Biochemist: The target is a bacterial carrier domain-containing protein, possibly just one domain of it: MNLTEQVLHVLDNALSLQGRATAFDRDTPLLGSLPELDSMAVLAVITGLENHFAITFSDDELHGAVFATVGSLCDLVEQSLARQAS

The starting binder is a nanobody: EVQLVESGGGLVQPGGSLRLSCAASGFTVSNYFMYWVRQAPGKGLEWVSEIMPLTSITKYPQSVRGRFTISRDNAKNTLYLQMNSLRPEDTAVYYCAKPTFYSGSREEMIRGGVRGQGTLVTVSS

Structure prediction before any mutation:
Amino acid sequence: MNLTEQVLHVLDNALSLQGRATAFDRDTPLLGSLPELDSMAVLAVITGLENHFAITFSDDELHGAVFATVGSLCDLVEQSLARQAS
Amino acid sequence: EVQLVESGGGLVQPGGSLRLSCAASGFTVSNYFMYWVRQAPGKGLEWVSEIMPLTSITKYPQSVRGRFTISRDNAKNTLYLQMNSLRPEDTAVYYCAKPTFYSGSREEMIRGGVRGQGTLVTVSS
């Protein structure tokens, strides 16, 4: 499963989308377009990503632009994984 | 340095209106979820509004829905709370807050985040 598919799996589970995330791609807008995604849902998504990828995000990384699309969220995960690998 | 400074509180009669301001420095408010919260005498912190980053989408608890409006002026890096139809139970110290996302509840997100000194709103005849 590629990174994007893994992120979509986490999104689907954290937001209880019941499989709807399988139709998403990197361009799919999130914040402002997905009604399930409020501040409490964002917390659930962050927690899910941290657990799945075994990473920890800093508060400095968690601005709204990272939740703009599926792609921006994937980029956040990639950046965190790369930081830990160095 | 991240700072939030609330202002605009005061004494107002029931049914009246006030507009609170929150001047932010050290970060761009439009990039973050922002809250207004309040603490009435002898009570815990109560969330009263949320504005999403990048958009103008807002949320409110039932206790203030239809009476309070959160807004943001991105050019001034300032958050506002318009409070209408004020009631005595709205009496509280009001804070703006930048929540943290490492806590398990809304109260913990507020407590672990950044907020200002607060501004007192008293609703009394």
């Amino acid at each position: 499963m590629n990174l994007t598919e893994q992120v979509l799996h986490v999104l689907d589970n954290a937001l209880s989308l019941q499989g709807r995330a399988t139709a998403f791609d990197r361009d799919t807008p999130l914040l402002g377009s997905l009604p399930e995604l409020d501040s409490m849902a964002v917390l659930a998504v962050i927690t899910g990503l941290e657990n799945h990828f075994a990473i920890t995000f800093s508060d400095d990384e968690l601005h709204g632009a990272v939740f703009a699309t599926v792609g921006s969220l994937c980029d956040l995960v990639e950046q965190s994984l790369a930081r830990q690998a160095s | 340095e991240v700072q939030l400074v609330e202002s605009g509180g005061g004494l107002v009669q029931p049914g009246g209106s006030l507009r609170l301001s929150c001047a932010a420095s050290g970060f761009t408010v439009s990039n973050y979820f922002m809250y207004w919260v309040r603490q009435a005498p002898g009570k815990g912190l109560e969330w009263v509004s949320e504005i999403m980053p990048l958009t103008s989408i807002t949320k409110y608890p039932q206790s203030v829905r239809g009476r309070f409006t959160i807004s943001r002026d991105n050019a001034k890096n300032t958050l506002y709370l318009q409070m209408n139809s004020l009631r005595p139970e709205d009496t509280a110290v009001y804070y703006c807050a930048k929540p943290t996302f490492y806590s398990g509840s809304r109260e913990e997100m507020i407590r672990g985040g950044v907020r200002g000194q607060g501004t007192l709103v008293t609703v009394s005849s």

Where do they meet?

Structural biologist: Numbering runs sequentially along each chain, not by an antibody scheme. The site centers on target S39 and the hydrophobic helix residues M40, V42 and L43, with acidic D38 and D59 nearby. Binder F33, Y35, E50, F101, R106 and M109 gather around S39, while parts of CDR1 and CDR2 reach target L31, H63 and G64. All structures and effects on binding here are computed, and none has been tested experimentally.

Biochemist: The first round is F to T at position 101 of the binder. What does that do?

Structural biologist: F101, in CDR3, lies against target S39, V42, L43 and I46. The edit is expected to hurt badly. The variant cannot be placed on the target with confidence, plausibly because threonine is too small and polar to cover this hydrophobic patch. The starting design remains our baseline, the best so far.

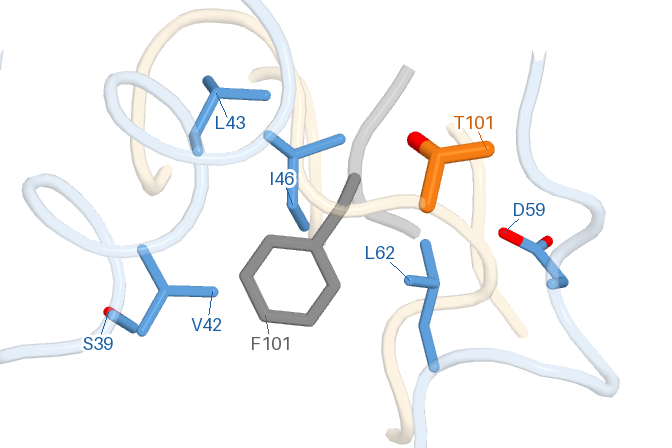
F to T at position 101, overlaid on the earlier pose near target V42, L43 and I46, with the old side chain gray, the new one orange and target residues blue. Throughout, dashed lines are the polar contacts of just the one model drawn; the text counts only contacts that most of the models share.

Biochemist: What about Y to R at position 102?

Structural biologist: Y102 hydrogen-bonds to the backbone of target F57 and rests against F57, S58 and D59. Arginine is expected to enhance affinity and joins the baseline. It keeps only the hydrogen bond, while binder Y32 gains one to the target D60 backbone and the binder F101 backbone gains one to D59. A positive charge probably suits this acidic area.

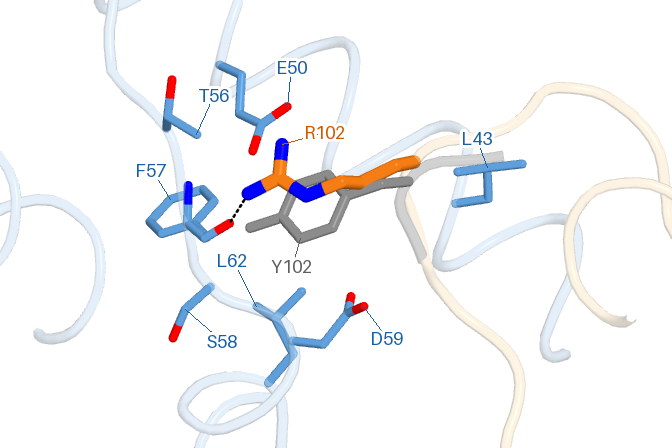
Y to R at position 102, beside target E50, F57 and D59.

Biochemist: And Y to L at position 35, in CDR1?

Structural biologist: Y35 touches target S39 and hydrogen-bonds to it. Leucine is expected to reduce affinity, so tyrosine stays. Leucine hardly reaches S39 and has no hydroxyl to offer, which likely explains the loss.

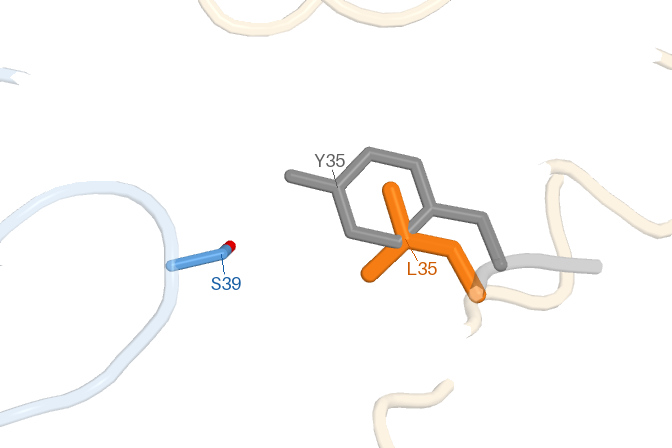
Y to L at position 35, beside target S39.

Biochemist: How does T to N at position 100 fare?

Structural biologist: T100, in CDR3, hydrogen-bonds to target D59. Predicted affinity is about the same, and the baseline stands. Asparagine loses that bond, but new packing elsewhere, on target L31 and I46, may compensate.

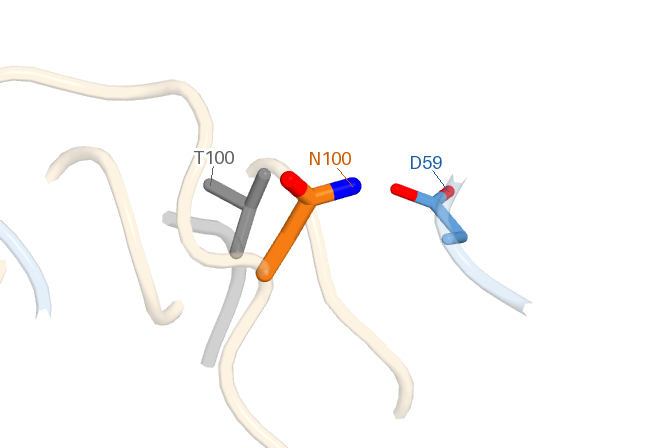
T to N at position 100, beside target D59.

Biochemist: This round combines L to G at position 54, G to S at position 104 and M to A at position 109. What happens?

Structural biologist: L54 in CDR2 contacts target G64. In CDR3, M109 lies against target M40 and L43, which G104 only grazes. Together the edits are expected to hurt severely, and none is kept. No replacement holds a steady target contact. Removing two hydrophobic side chains is a likely cause, though this round cannot separate the edits.

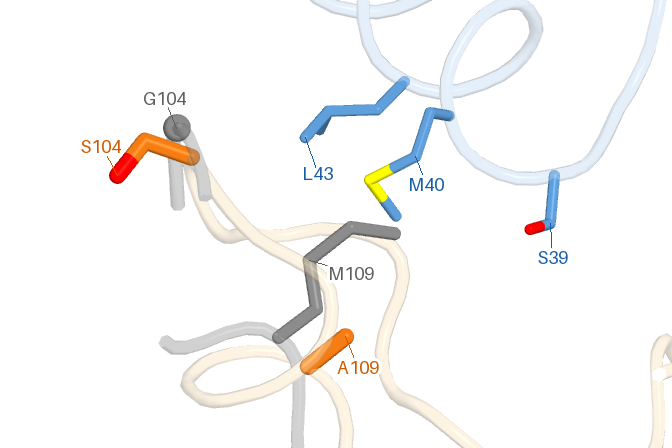
M to A at position 109 and G to S at position 104, near target S39, M40 and L43.

Biochemist: What comes of F to Q at position 33?

Structural biologist: This CDR1 ring covers target D38, S39 and V42. Glutamine is expected to reduce affinity sharply, so F33 remains. No reliable pose emerges, and I can only infer that a flexible polar side chain cannot replace the ring's broad surface.

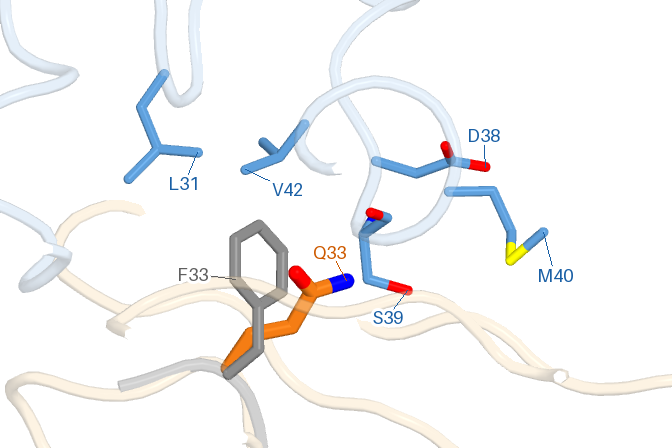
F to Q at position 33, overlaid on the earlier pose near target D38, S39 and V42.

Biochemist: And S to G at position 103?

Structural biologist: S103, in CDR3, just brushes target L43. The edit is expected to help and is carried forward. Glycine adds no contact itself, but binder R106 gains a salt bridge to target D38. Its backbone freedom may let the loop settle more favorably.

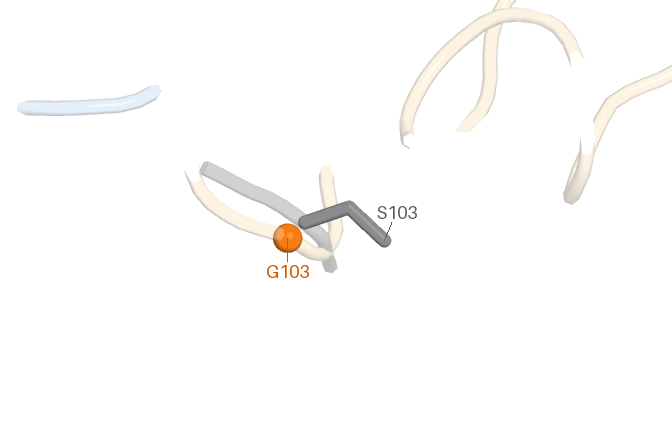
S to G at position 103, with no target residue close enough to draw.

Biochemist: What does Y to W at position 32 do?

Structural biologist: Y32, in CDR1, rests on target H63. On this baseline, tryptophan is expected to hurt greatly and is not adopted. It spreads over target D59, D60, L62 and H63, but binder Y35 and E50 each lose a contact with S39, and binder M52 leaves D38. The larger ring may shift the binder away from those residues.

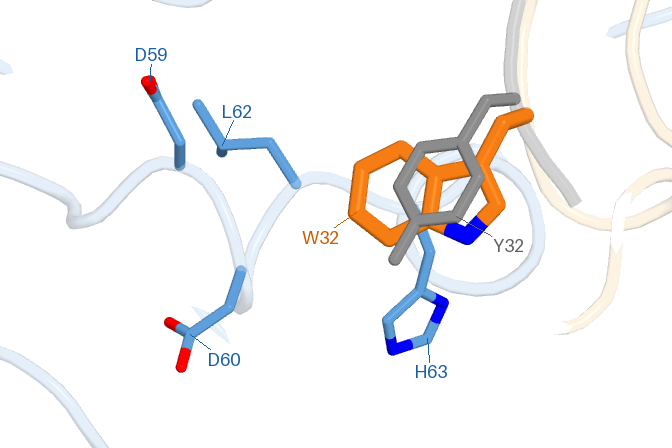
Y to W at position 32, beside target D59, D60, L62 and H63.

Biochemist: Next come N to Y at position 31, P to F at position 53 and G to F at position 104. How do they fare together?

Structural biologist: Binder N31 shares a backbone-to-backbone hydrogen bond with target G64, P53 touches target L31 and G64, and G104 skims M40 and L43. The set is expected to reduce affinity substantially and is dropped. Y31 keeps the bond, F53 additionally reaches target V42 and F67, and F104 hardly touches anything. However, binder Y35 and E50 each lose a hydrogen bond to S39, so the added bulk may disturb the central fit.

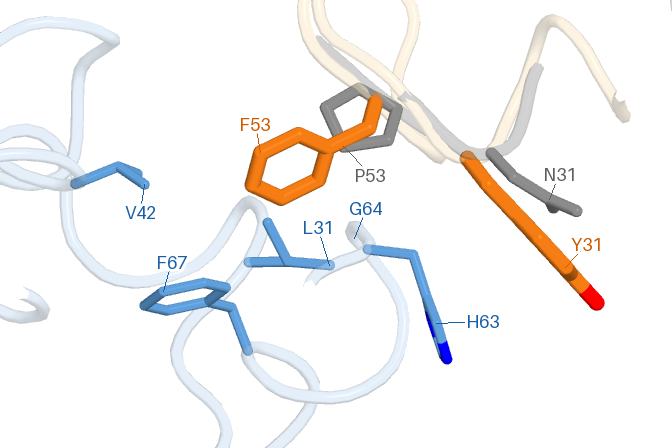
P to F at position 53 and N to Y at position 31, near target L31, V42, G64 and F67.

Biochemist: What about G to S at position 104 alone?

Structural biologist: G104 sits at the fringe of target M40 and L43. The edit is expected to make little difference, so the baseline is unchanged. Serine is just as peripheral, which suggests that the earlier loss involving it came from position 54, position 109 or both.

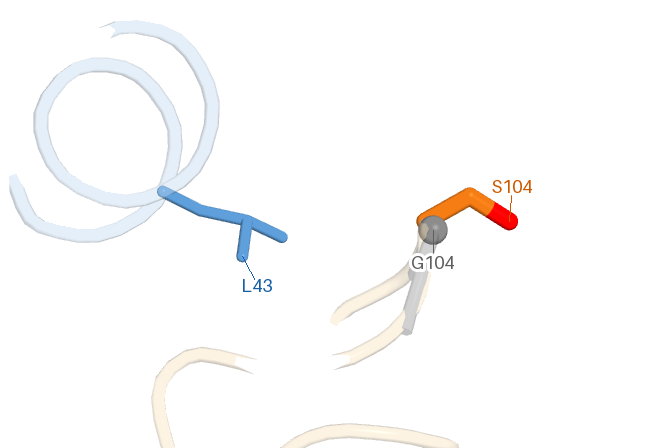
G to S at position 104, near target L43.

Biochemist: And N to E at position 31, Y to K at position 35 and R to N at position 102 together?

Structural biologist: Binder N31 bonds to target G64, and Y35 to S39. In the current baseline, R102 has a salt bridge to the target's E50 as well as its F57 bond. The combination is expected to hurt and is set aside. E31 and K35 keep their hydrogen bonds, though lysine lacks the ring's packing. N102 trades both arginine contacts for a bond to target D59, and binder R106 loses its bridge to D38. Lost charge pairing may contribute, but no edit is isolated.

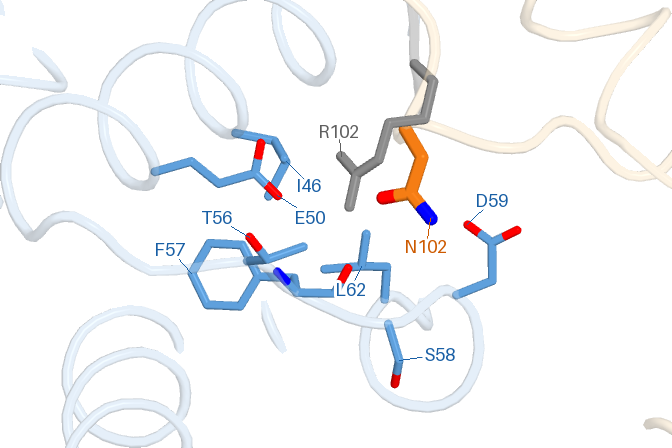
R to N at position 102, beside target E50, F57 and D59.

Biochemist: What follows from R to W at position 106?

Structural biologist: This CDR3 arginine pairs with target D38, hydrogen-bonds to S39 and leans on M40. Replacing it is expected to reduce affinity markedly, so it stays. Tryptophan retains only the M40 contact, suggesting that packing cannot stand in for arginine's charge and hydrogen bonding.

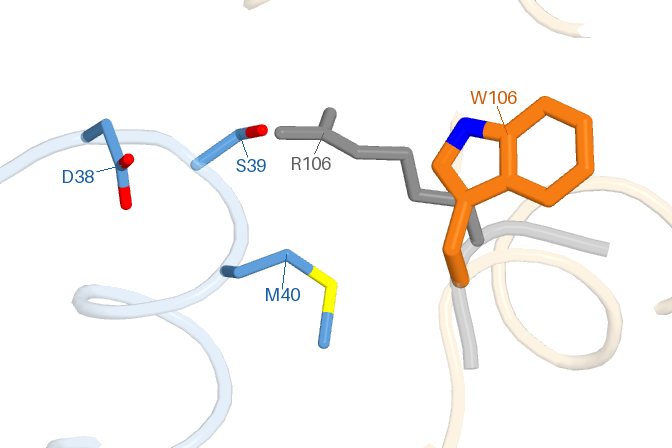
R to W at position 106, beside target D38, S39 and M40.

Biochemist: And next door, S to L at position 105?

Structural biologist: S105 has only glancing contact with target M40. Leucine is expected to hurt and is left out. It engages M40 no better. Binder M52 moves from target D38 to L31, and binder Y35 and E50 each lose a contact with S39, so the cost is probably indirect.

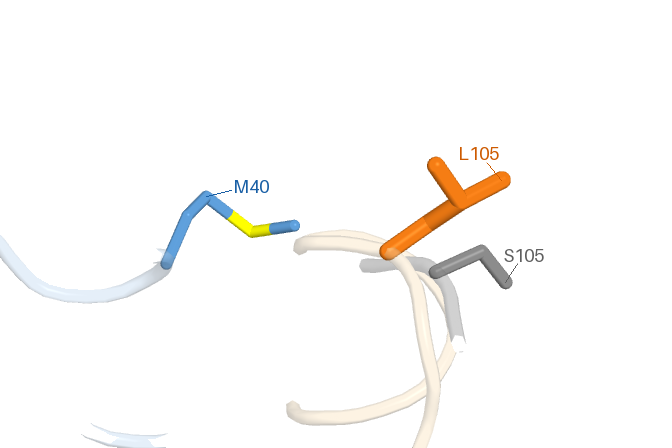
S to L at position 105, near target M40.

Biochemist: What does R to Y at position 102 do on this baseline?

Structural biologist: R102 holds target E50 and the F57 backbone. Restoring tyrosine is expected to reduce affinity, so arginine remains. The tyrosine makes neither contact and merely grazes target L43, consistent with a preference for a long, positive side chain.

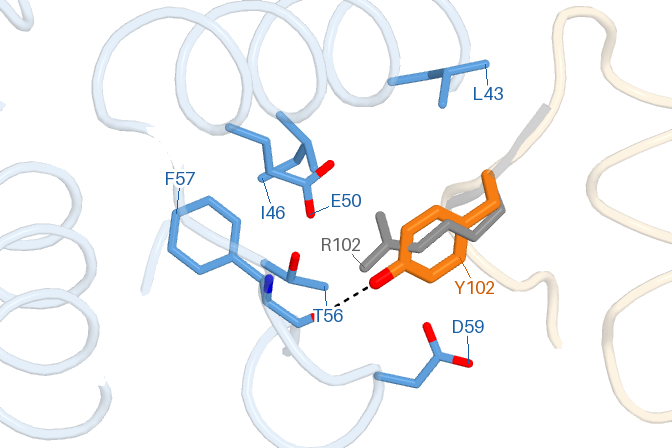
R to Y at position 102, near target L43, E50 and F57.

Biochemist: How about M to F at position 52, in CDR2?

Structural biologist: M52 lies against target D38. The edit is expected to be roughly neutral and is not kept. Phenylalanine touches target L31 and L37 as well as D38, and the contacts do not explain why that brings no gain.

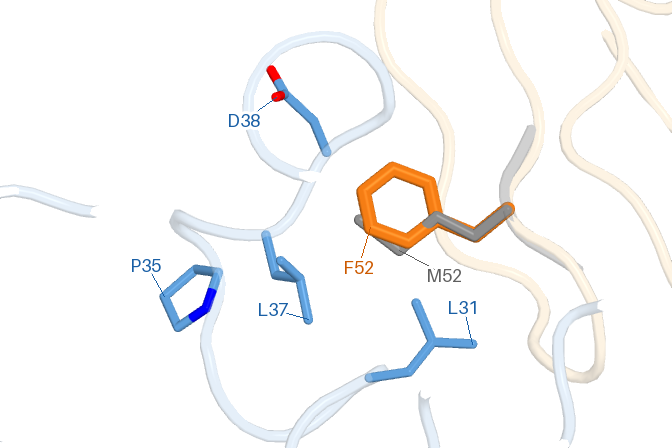
M to F at position 52, beside target L31, L37 and D38.

Biochemist: And G to F at position 104 by itself?

Structural biologist: G104 scarcely meets target M40 and L43. Expected affinity hardly moves, and the baseline holds. Even the large ring stays peripheral. The earlier loss involving this edit therefore seems to require the edit at position 31, position 53 or both.

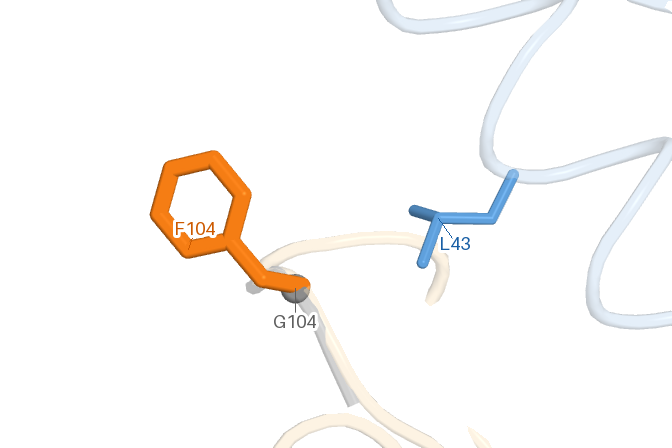
G to F at position 104, near target L43.

Biochemist: This round combines Y to W at position 32, M to I at position 52 and G to S at position 104. What happens?

Structural biologist: Y32 contacts target H63, M52 contacts D38, and G104 brushes M40 and L43. Together the edits are expected to enhance affinity, and all three enter the baseline. W32 covers target D60, L62 and H63, I52 spans target L31 and D38, and S104 stays marginal. Binder K59 loses its salt bridge to D38, but the S39 contacts of binder Y35 and E50 survive, unlike with tryptophan alone. Isoleucine may help accommodate the larger ring, though no variant isolates its effect.

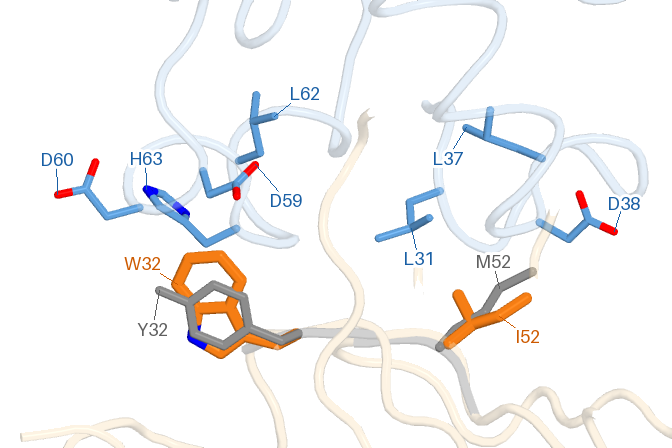
Y to W at position 32 and M to I at position 52, near target L31, D38, D60, L62 and H63.

Biochemist: What about F to V at position 101?

Structural biologist: F101 now sits against target S39, V42, L43 and L62. Valine is expected to hurt severely and is not taken up. It reaches only V42 and L43, and a new salt bridge from binder R102 to target D59 does not make up the loss. As with threonine, the side chain seems too small, even though this one is hydrophobic.

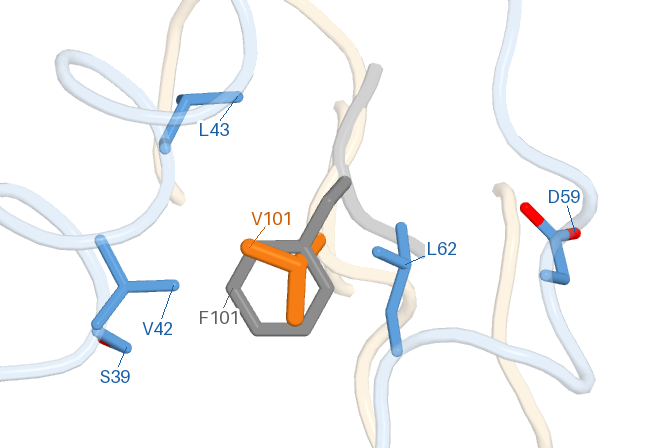
F to V at position 101, beside target S39, V42, L43 and L62.

Biochemist: And G to W at position 103?

Structural biologist: G103 only skims target L43. Tryptophan is expected to reduce affinity greatly, so glycine stays. The contacts are essentially unchanged and offer no explanation. Since glycine is also favored over serine, the loop may need flexibility or minimal bulk here.

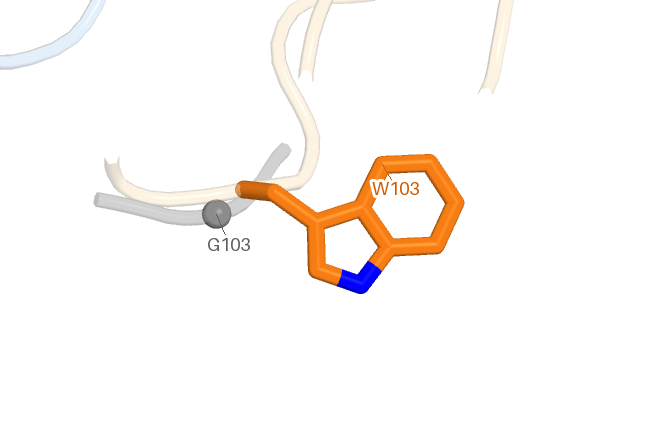
G to W at position 103, with no target residue close enough to draw.

Biochemist: Which design is best overall?

Structural biologist: The one carrying W32, I52, R102, G103 and S104, a set expected to enhance affinity greatly over the start. Its interface is predicted with confidence, and its sequence is: EVQLVESGGGLVQPGGSLRLSCAASGFTVSNWFMYWVRQAPGKGLEWVSEIIPLTSITKYPQSVRGRFTISRDNAKNTLYLQMNSLRPEDTAVYYCAKPTFRGSSREEMIRGGVRGQGTLVTVSS

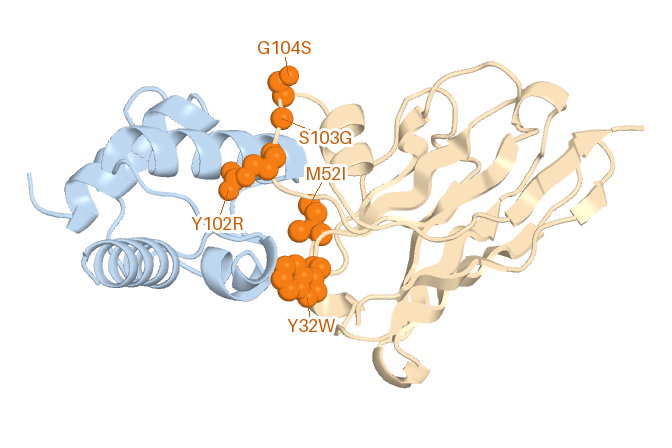
The whole final complex, with the target pale blue, the binder pale orange and side chains that differ from the start as orange spheres.

Biochemist: So what does this target want from a binder?

Structural biologist: The predictions favor aromatic rings at binder positions 33 and 101, covering the helix around target S39, V42 and L43. They also favor hydrogen bonds to S39 from binder Y35 and E50, and arginines at positions 102 and 106, paired with target E50 and D38 respectively.

Around that core, glycine is preferred at binder position 103, while position 104 tolerates both serine and phenylalanine. W32 is favored in the company of I52 and S104, but not alone. Hydrophobic L54 and M109 look worth keeping, though their contributions are not separated.

The predictions argue against replacing the central rings with smaller or polar side chains, removing either arginine, or adding bulk at positions 103 and 105. They also disfavor extra contacts at the rim when these come at the expense of the hydrogen bonds around target S39.